The target was a transposase family protein from Cyanophyceae.

Target sequence: MTYEQVKSLKSEDFKRLCGVRPDTFNEMLEVVRSLHRTKQKTGRPGKLSLEDQLLMTLEYWREYRTYFHIGQSWGVNESTAYRIIRKIEDTLTKSAYLLFFG

Starting nanobody (VHH), numbered sequentially along the chain: EVQLVESGGGVVQPGRSLRLSCAASGFTISDHIMHWVRQAPGKGLEWIGNIFMGRSTYYNPSLKSLVTISRDDSTNTLYLQMNSLRAEDTAIYYCARQGHIFEYDYDRIFDSWGKGTLVTVSS

Predicted complex (target, then binder):
């Protein structure tokens, strides 16, 4: 389920589908966007928006789902799902780590 | 009301292993990123590692080979396994819940803390 499909849901329904409230999602998104903007210099944008990449990661966290299942659900191969989810987790860890030692 | 209660600390001999527990109430532990942090006497806070909702773990590089974080969702409990303990591992060990705001100082990024459990490594 893509961000375009869920972005207008009421807060309670967004939480039931995505696992977090919209405010939390937006805060996580801003952390991810900030770090990716300073790093990104590819010649082609990725197939999934950062919002969709974060939603993919939230889906992975909620269920006993494999990277293969997530890949099928999002129209990407398993290795792409793994890299996206791993990148999001690493970004969130680094953000917390920097603030914690500041 | 959110509560985190650490247990399992005590006096242990160098070279031994110890498992700490953090019992959570008032929330579902698998819905949050959870952390372990320690503070040695007279020192600042030291981050040990975290565990994500999907159970991925990330560790302080200096501690990576010595510690393992896990959780039991059926008992709503977070664990820290520590191996080959040394005197420098003497500290108060805290579990902490990561909050919803990631851009603030550590007081705000971690919205709930336990009271801590003391581990003393002494011969």

All structures and changes in binding were computational predictions, not laboratory measurements.

## Trial 1: F52N and I109L

F52N replaced a CDR2 ring that lay against target W61, E89 and L92, while I109L altered a CDR3 residue touching target A96 and L99. The variant's predicted affinity sank far below that of the starting design, and both edits were dropped. The complex could not be modelled reliably. Losing the ring was a plausible cause, but the two edits were not separated.

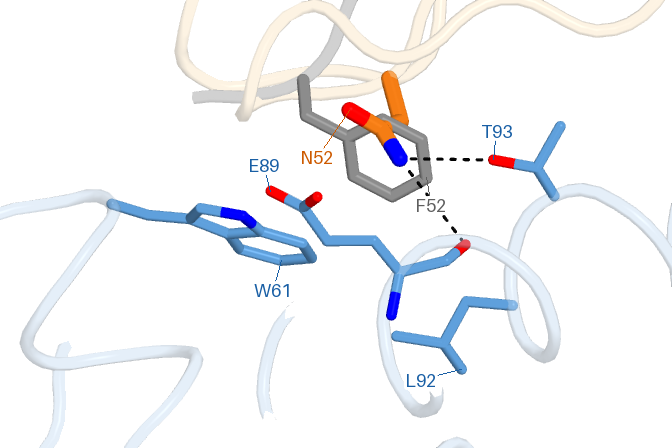
F52N near target W61, E89, L92 and T93, with the old side chain gray, the new one orange and target residues blue. The close-ups each come from a single predicted structure, whose polar contacts are dashed; the text counts only contacts that most of the models share.

## Trial 2: Y106F

Y106F removed the hydroxyl from a CDR3 tyrosine that touched target F100. The edit was predicted to make the binder more potent than the starting design, and it was carried forward. The binder shifted, and its F106 met target E27, V31 and L92. Losing the hydroxyl may have helped the loop settle against this partly nonpolar patch.

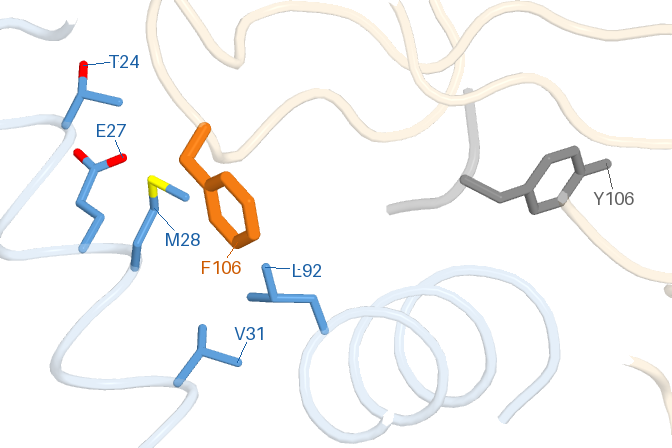
Y106F near target E27, V31 and L92, with the old binder overlaid on the new pose.

## Trial 3: Y58I

Y58I replaced a CDR2 tyrosine that rested against target R86, E89 and D90 and hydrogen-bonded to E89. Computed binding was far weaker than for the best design so far, so tyrosine stayed. In a shifted pose, isoleucine touched target E89, D90 and T93 without the hydrogen bond. This charged stretch of helix probably suited a ring with a polar tip better than a branched hydrocarbon.

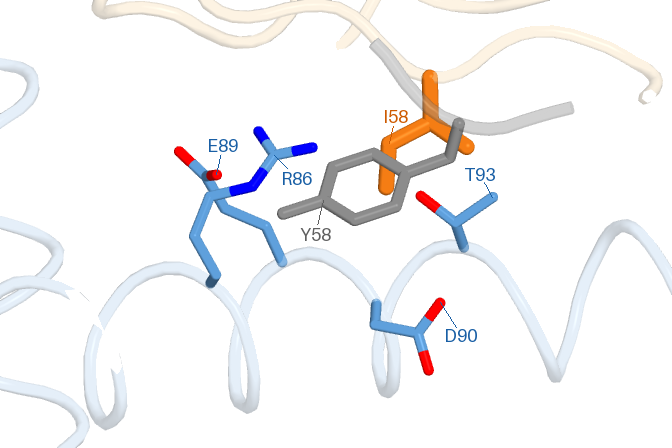
Y58I beside target R86, E89, D90 and T93.

## Trial 4: G54R

G54R added a long, positive side chain in CDR2, where glycine had only grazed target Y60. Predicted affinity rose above that of the best design so far, and the edit was kept. Arginine lay along target Y60, W61 and Y64 and hydrogen-bonded to the backbone of target Y60, E63 and R65. Its reach and its ability to donate hydrogen bonds to several carbonyls likely explained the gain.

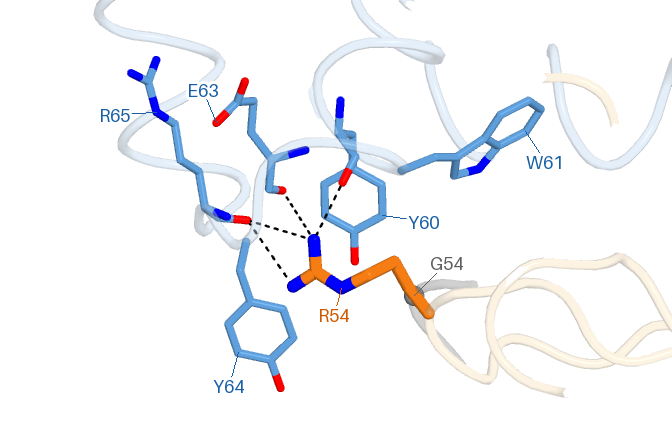
G54R among target Y60, W61, E63, Y64 and R65.

## Trial 5: F106R and D107R

F106R and D107R put two arginines into CDR3. Binder F106 had by then been touching target M28 and L92, while D107 had no consistent partner. The pair was predicted to bind more tightly than the best design so far, and both were carried forward. R106 only brushed target E27 and L99, and R107 made no lasting contact, so contacts explained little. A more positive loop may have suited the acidic target E27, but neither edit could be credited alone.

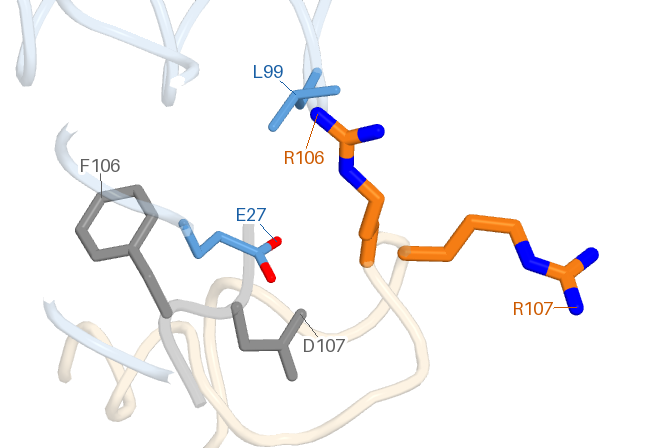
F106R and D107R with target E27 and L99, the old binder overlaid on the new pose.

## Trial 6: F52K and F102L

F52K removed the CDR2 ring from target W61 and E89, and F102L replaced a CDR3 ring touching target T24. Modelled binding was far weaker than for the best design so far, and neither edit was kept. No dependable pose emerged. Lysine may have been a poor neighbour for the target's tryptophan, though either edit could have caused the loss.

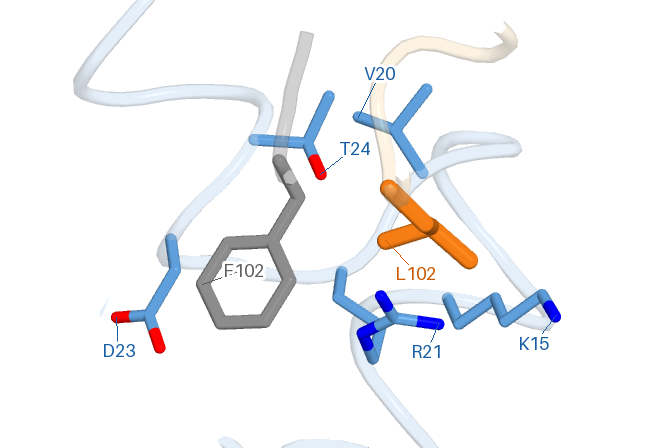
F102L near target V20, R21 and T24, with the variant overlaid on the earlier design's pose.

## Trial 7: F110W

F110W enlarged a CDR3 ring that sat against target F100 and F101. Predicted affinity fell below that of the best design so far, and the edit was dropped. Tryptophan still touched target F100 but lost F101, suggesting that the bulkier ring fitted this aromatic pair less well.

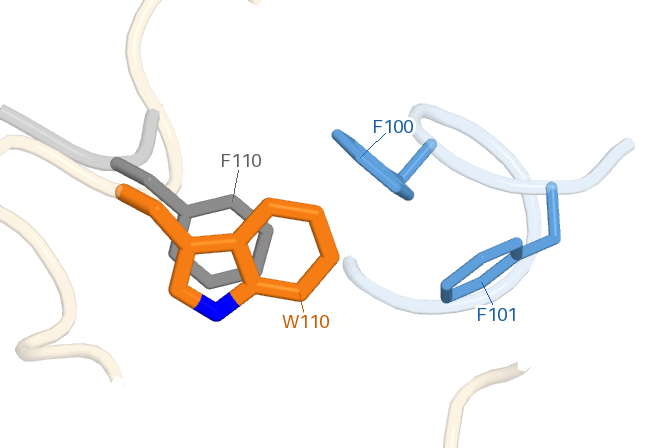
F110W beside target F100 and F101.

## Trial 8: F52M

F52M put a flexible, nonpolar chain in place of the CDR2 ring contacting target W61 and E89. The edit was predicted to leave the binder far less potent than the best design so far and was set aside. Methionine reached the same two residues, so the list of partners did not explain the drop. A flat, rigid ring may have mattered beyond hydrophobicity alone.

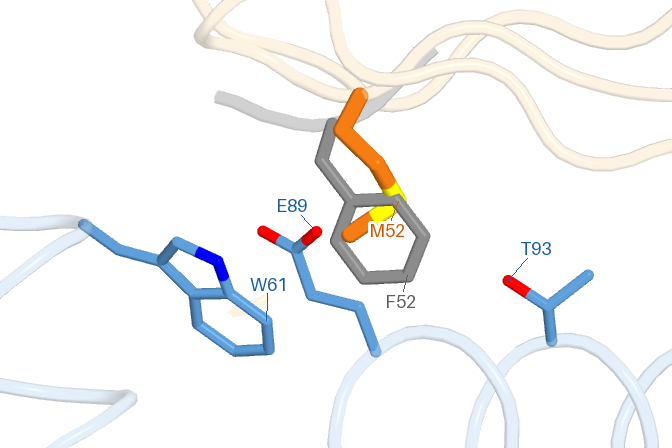
F52M beside target W61, E89 and T93.

## Trial 9: R54D

R54D reversed the charge of the CDR2 arginine that touched target Y60, W61 and Y64 and hydrogen-bonded to the backbone of Y60 and E63. Computed binding was far weaker than for the best design so far, so arginine remained. The variant could not be placed with confidence. Aspartate is short and cannot donate those hydrogen bonds, and its charge probably sat badly near the target's carbonyls.

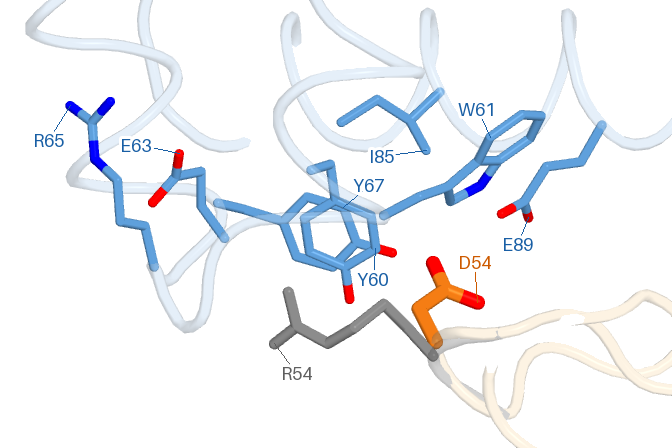
R54D near target Y60, W61, E63 and R65, with the variant overlaid on the earlier design's pose.

## Trial 10: F52R

F52R introduced a positive charge where the CDR2 phenylalanine met target W61 and E89. Predicted affinity sank far below that of the best design so far, and the edit was discarded. There was no trustworthy pose to inspect. Any attraction to target E89 apparently failed to make up for losing the ring beside W61.

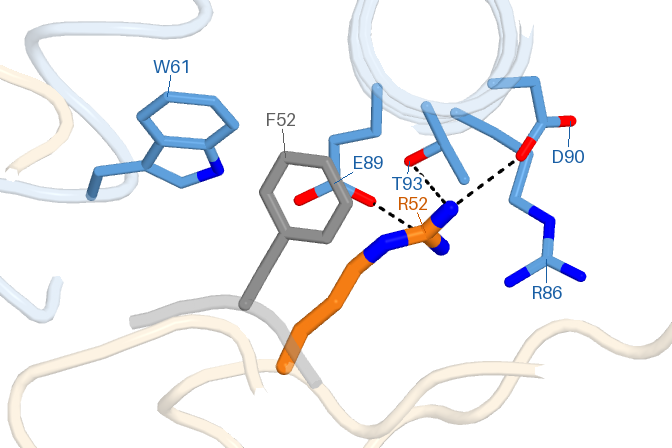
F52R with target W61, R86, E89, D90 and T93.

## Trial 11: H100N

H100N changed a CDR3 histidine that by this stage had no persistent target contact. The edit was predicted to render the binder more potent than the best design so far, and it was carried forward. Asparagine also lacked a regular partner, but binder F102 gained contact with target W61. The benefit may have been indirect, through the shape of the loop.

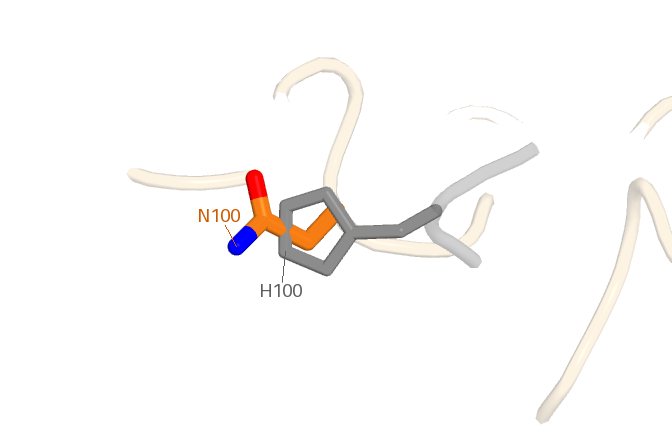
H100N with the old binder overlaid on the new pose and no target residue close enough to draw.

## Trial 12: Y104F

Y104F took the hydroxyl off a CDR3 tyrosine lying against target E27, M28 and V31. Modelled binding was on par with that of the best design so far, which kept its tyrosine. Phenylalanine touched the same residues, so the hydroxyl seemed to contribute little.

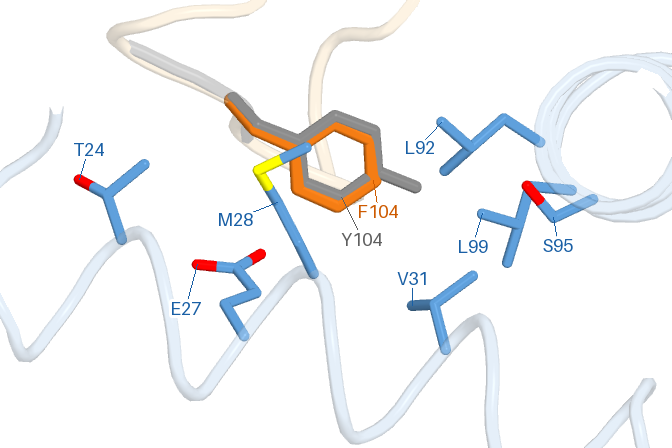
Y104F beside target E27, M28 and V31.

## Trial 13: Y104D

Y104D put a short, acidic side chain in place of the same ring on target E27, M28 and V31. Predicted affinity dropped below that of the best design so far, and the edit was not kept. Aspartate only skimmed target K15 and R21, and binder R106 lost contacts with target E27. Loss of the ring, perhaps with repulsion from E27, seemed to have displaced the loop.

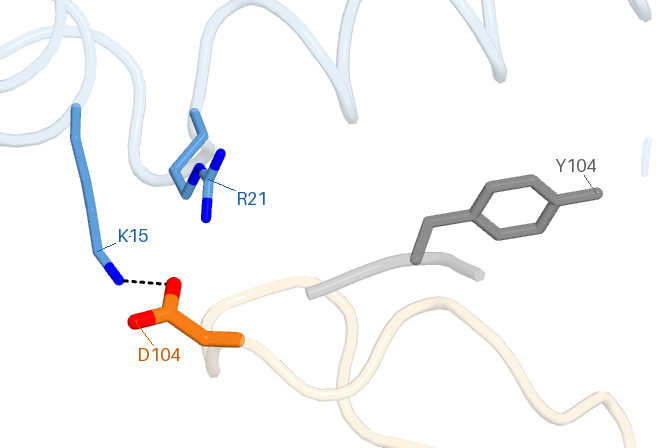
Y104D near target K15 and R21, with the old binder overlaid on the new pose.

## Trial 14: I101L and R106F

I101L and R106F both lay in CDR3. Binder I101 had touched target M28 and W61. R106 had by then settled against target E27 and V31, with backbone hydrogen bonding to E27 and salt bridges to E27 and E30. The pair was predicted to make the binder far less potent than the best design so far, and both were dropped. L101 retained only target W61, and F106 touched target L99. The lost salt bridges probably mattered, but the share due to I101L was unknown.

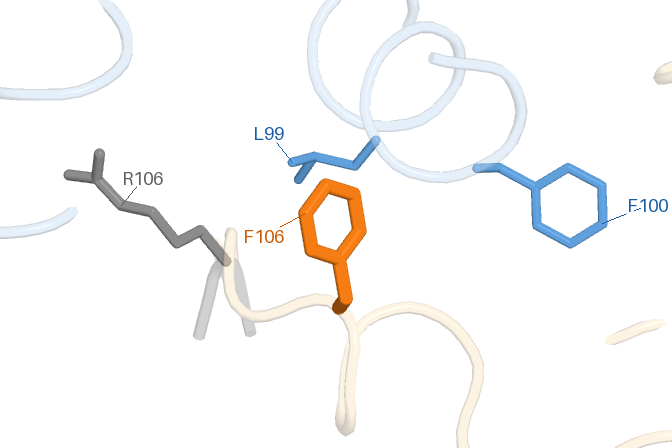
R106F near target L99 and F100, with the old binder overlaid on the new pose.

## Trial 15: I29F

I29F enlarged a CDR1 residue with no regular target contact. Computed binding was about equal to that of the best design so far, so isoleucine stayed. Phenylalanine did not engage the target either, which likely explained the neutral result despite added contacts in CDR3.

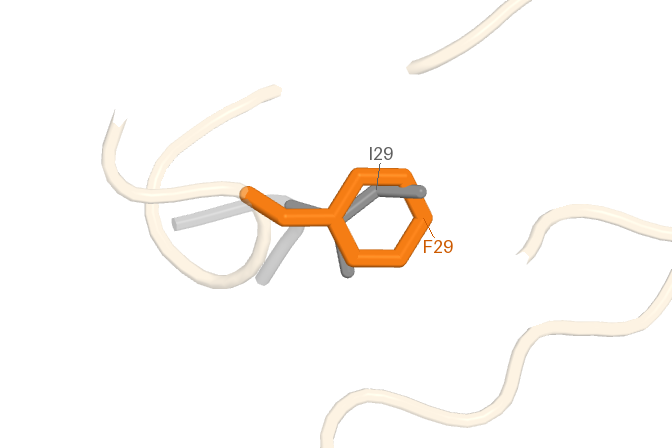
I29F, with no target residue close enough to draw.

## Trial 16: F52H

F52H placed a smaller, polar ring at the CDR2 position facing target W61 and E89. Predicted affinity fell far below that of the best design so far, and phenylalanine was retained. Histidine touched target E89 and hydrogen-bonded to T93 but lost W61, while binder Y58 lost a hydrogen bond to target R86. Taken with the methionine result, this suggested a need for a side chain both aromatic and nonpolar.

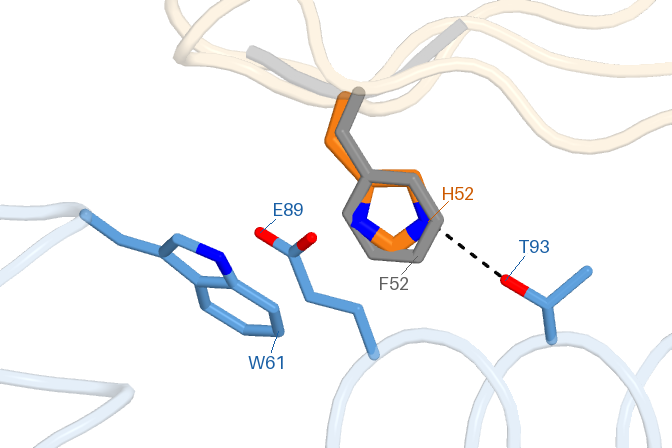
F52H beside target W61, E89 and T93.

## Trial 17: Y104G

Y104G removed the CDR3 side chain that covered target E27, M28 and V31. The edit was predicted to weaken binding relative to the best design so far and was discarded. Glycine made no lasting contact, and binder R106 again lost contacts with target E27. The ring may have both covered the helix and held the nearby arginine in place.

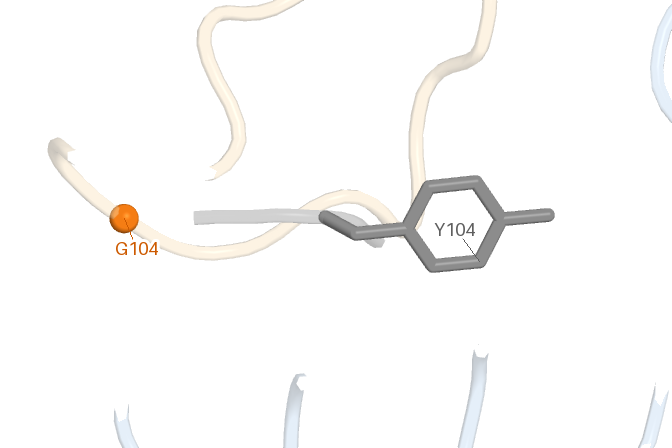
Y104G with the old binder overlaid on the new pose and no target residue close enough to draw.

## Trial 18: Y104I

Y104I exchanged the ring on target E27, M28 and V31 for a branched, nonpolar side chain. Modelled binding was weaker than for the best design so far, so tyrosine stayed. Isoleucine found no consistent partner, and binder F102 lost target L58 and W61. Since only phenylalanine had matched tyrosine here, an aromatic shape probably mattered more than hydrophobicity alone.

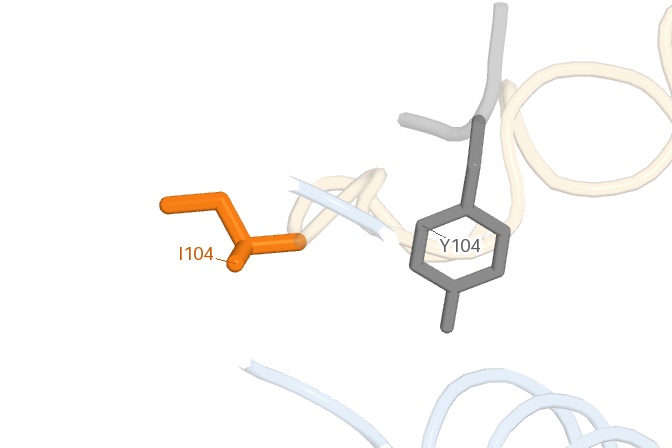
Y104I with the old binder overlaid on the new pose and no target residue near enough to show.

## The overall best design

The best design carried G54R, H100N, Y106R and D107R relative to the start. Its predicted binding was far stronger, and its interface was modelled with confidence.

Final sequence: EVQLVESGGGVVQPGRSLRLSCAASGFTISDHIMHWVRQAPGKGLEWIGNIFMRRSTYYNPSLKSLVTISRDDSTNTLYLQMNSLRAEDTAIYYCARQGNIFEYDRRRIFDSWGKGTLVTVSS

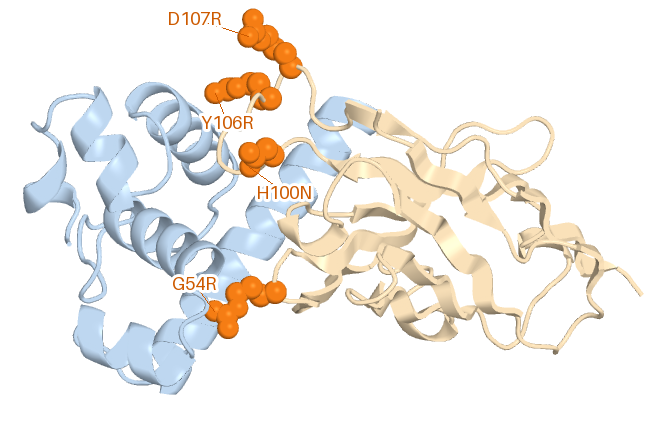
The whole final complex, with the target pale blue, the binder pale orange and side chains that differ from the start as orange spheres.

## What the predictions favored

In CDR2, the predictions favored phenylalanine at binder position 52 against target W61 and E89, arginine at 54 to reach the target backbone around Y60 and R65, and tyrosine at 58 to hydrogen-bond with target R86 and E89.

In CDR3, they favored tyrosine or phenylalanine at 104 over target E27, M28 and V31, and asparagine over histidine at 100. Arginine at 106 paired with target E27 and E30, although its effect, like that of arginine at 107, was never isolated. Binder I101 and F102 provided nonpolar contact around target W61, and I109 met target A96 and L99, but none was edited alone. Binder F110 covered target F100 and F101 together with the unedited framework residues V37, L45, W47 and W113.

The predictions argued against every replacement tried at binder position 52, aspartate at 54, isoleucine at 58, nonaromatic residues at 104 and tryptophan at 110.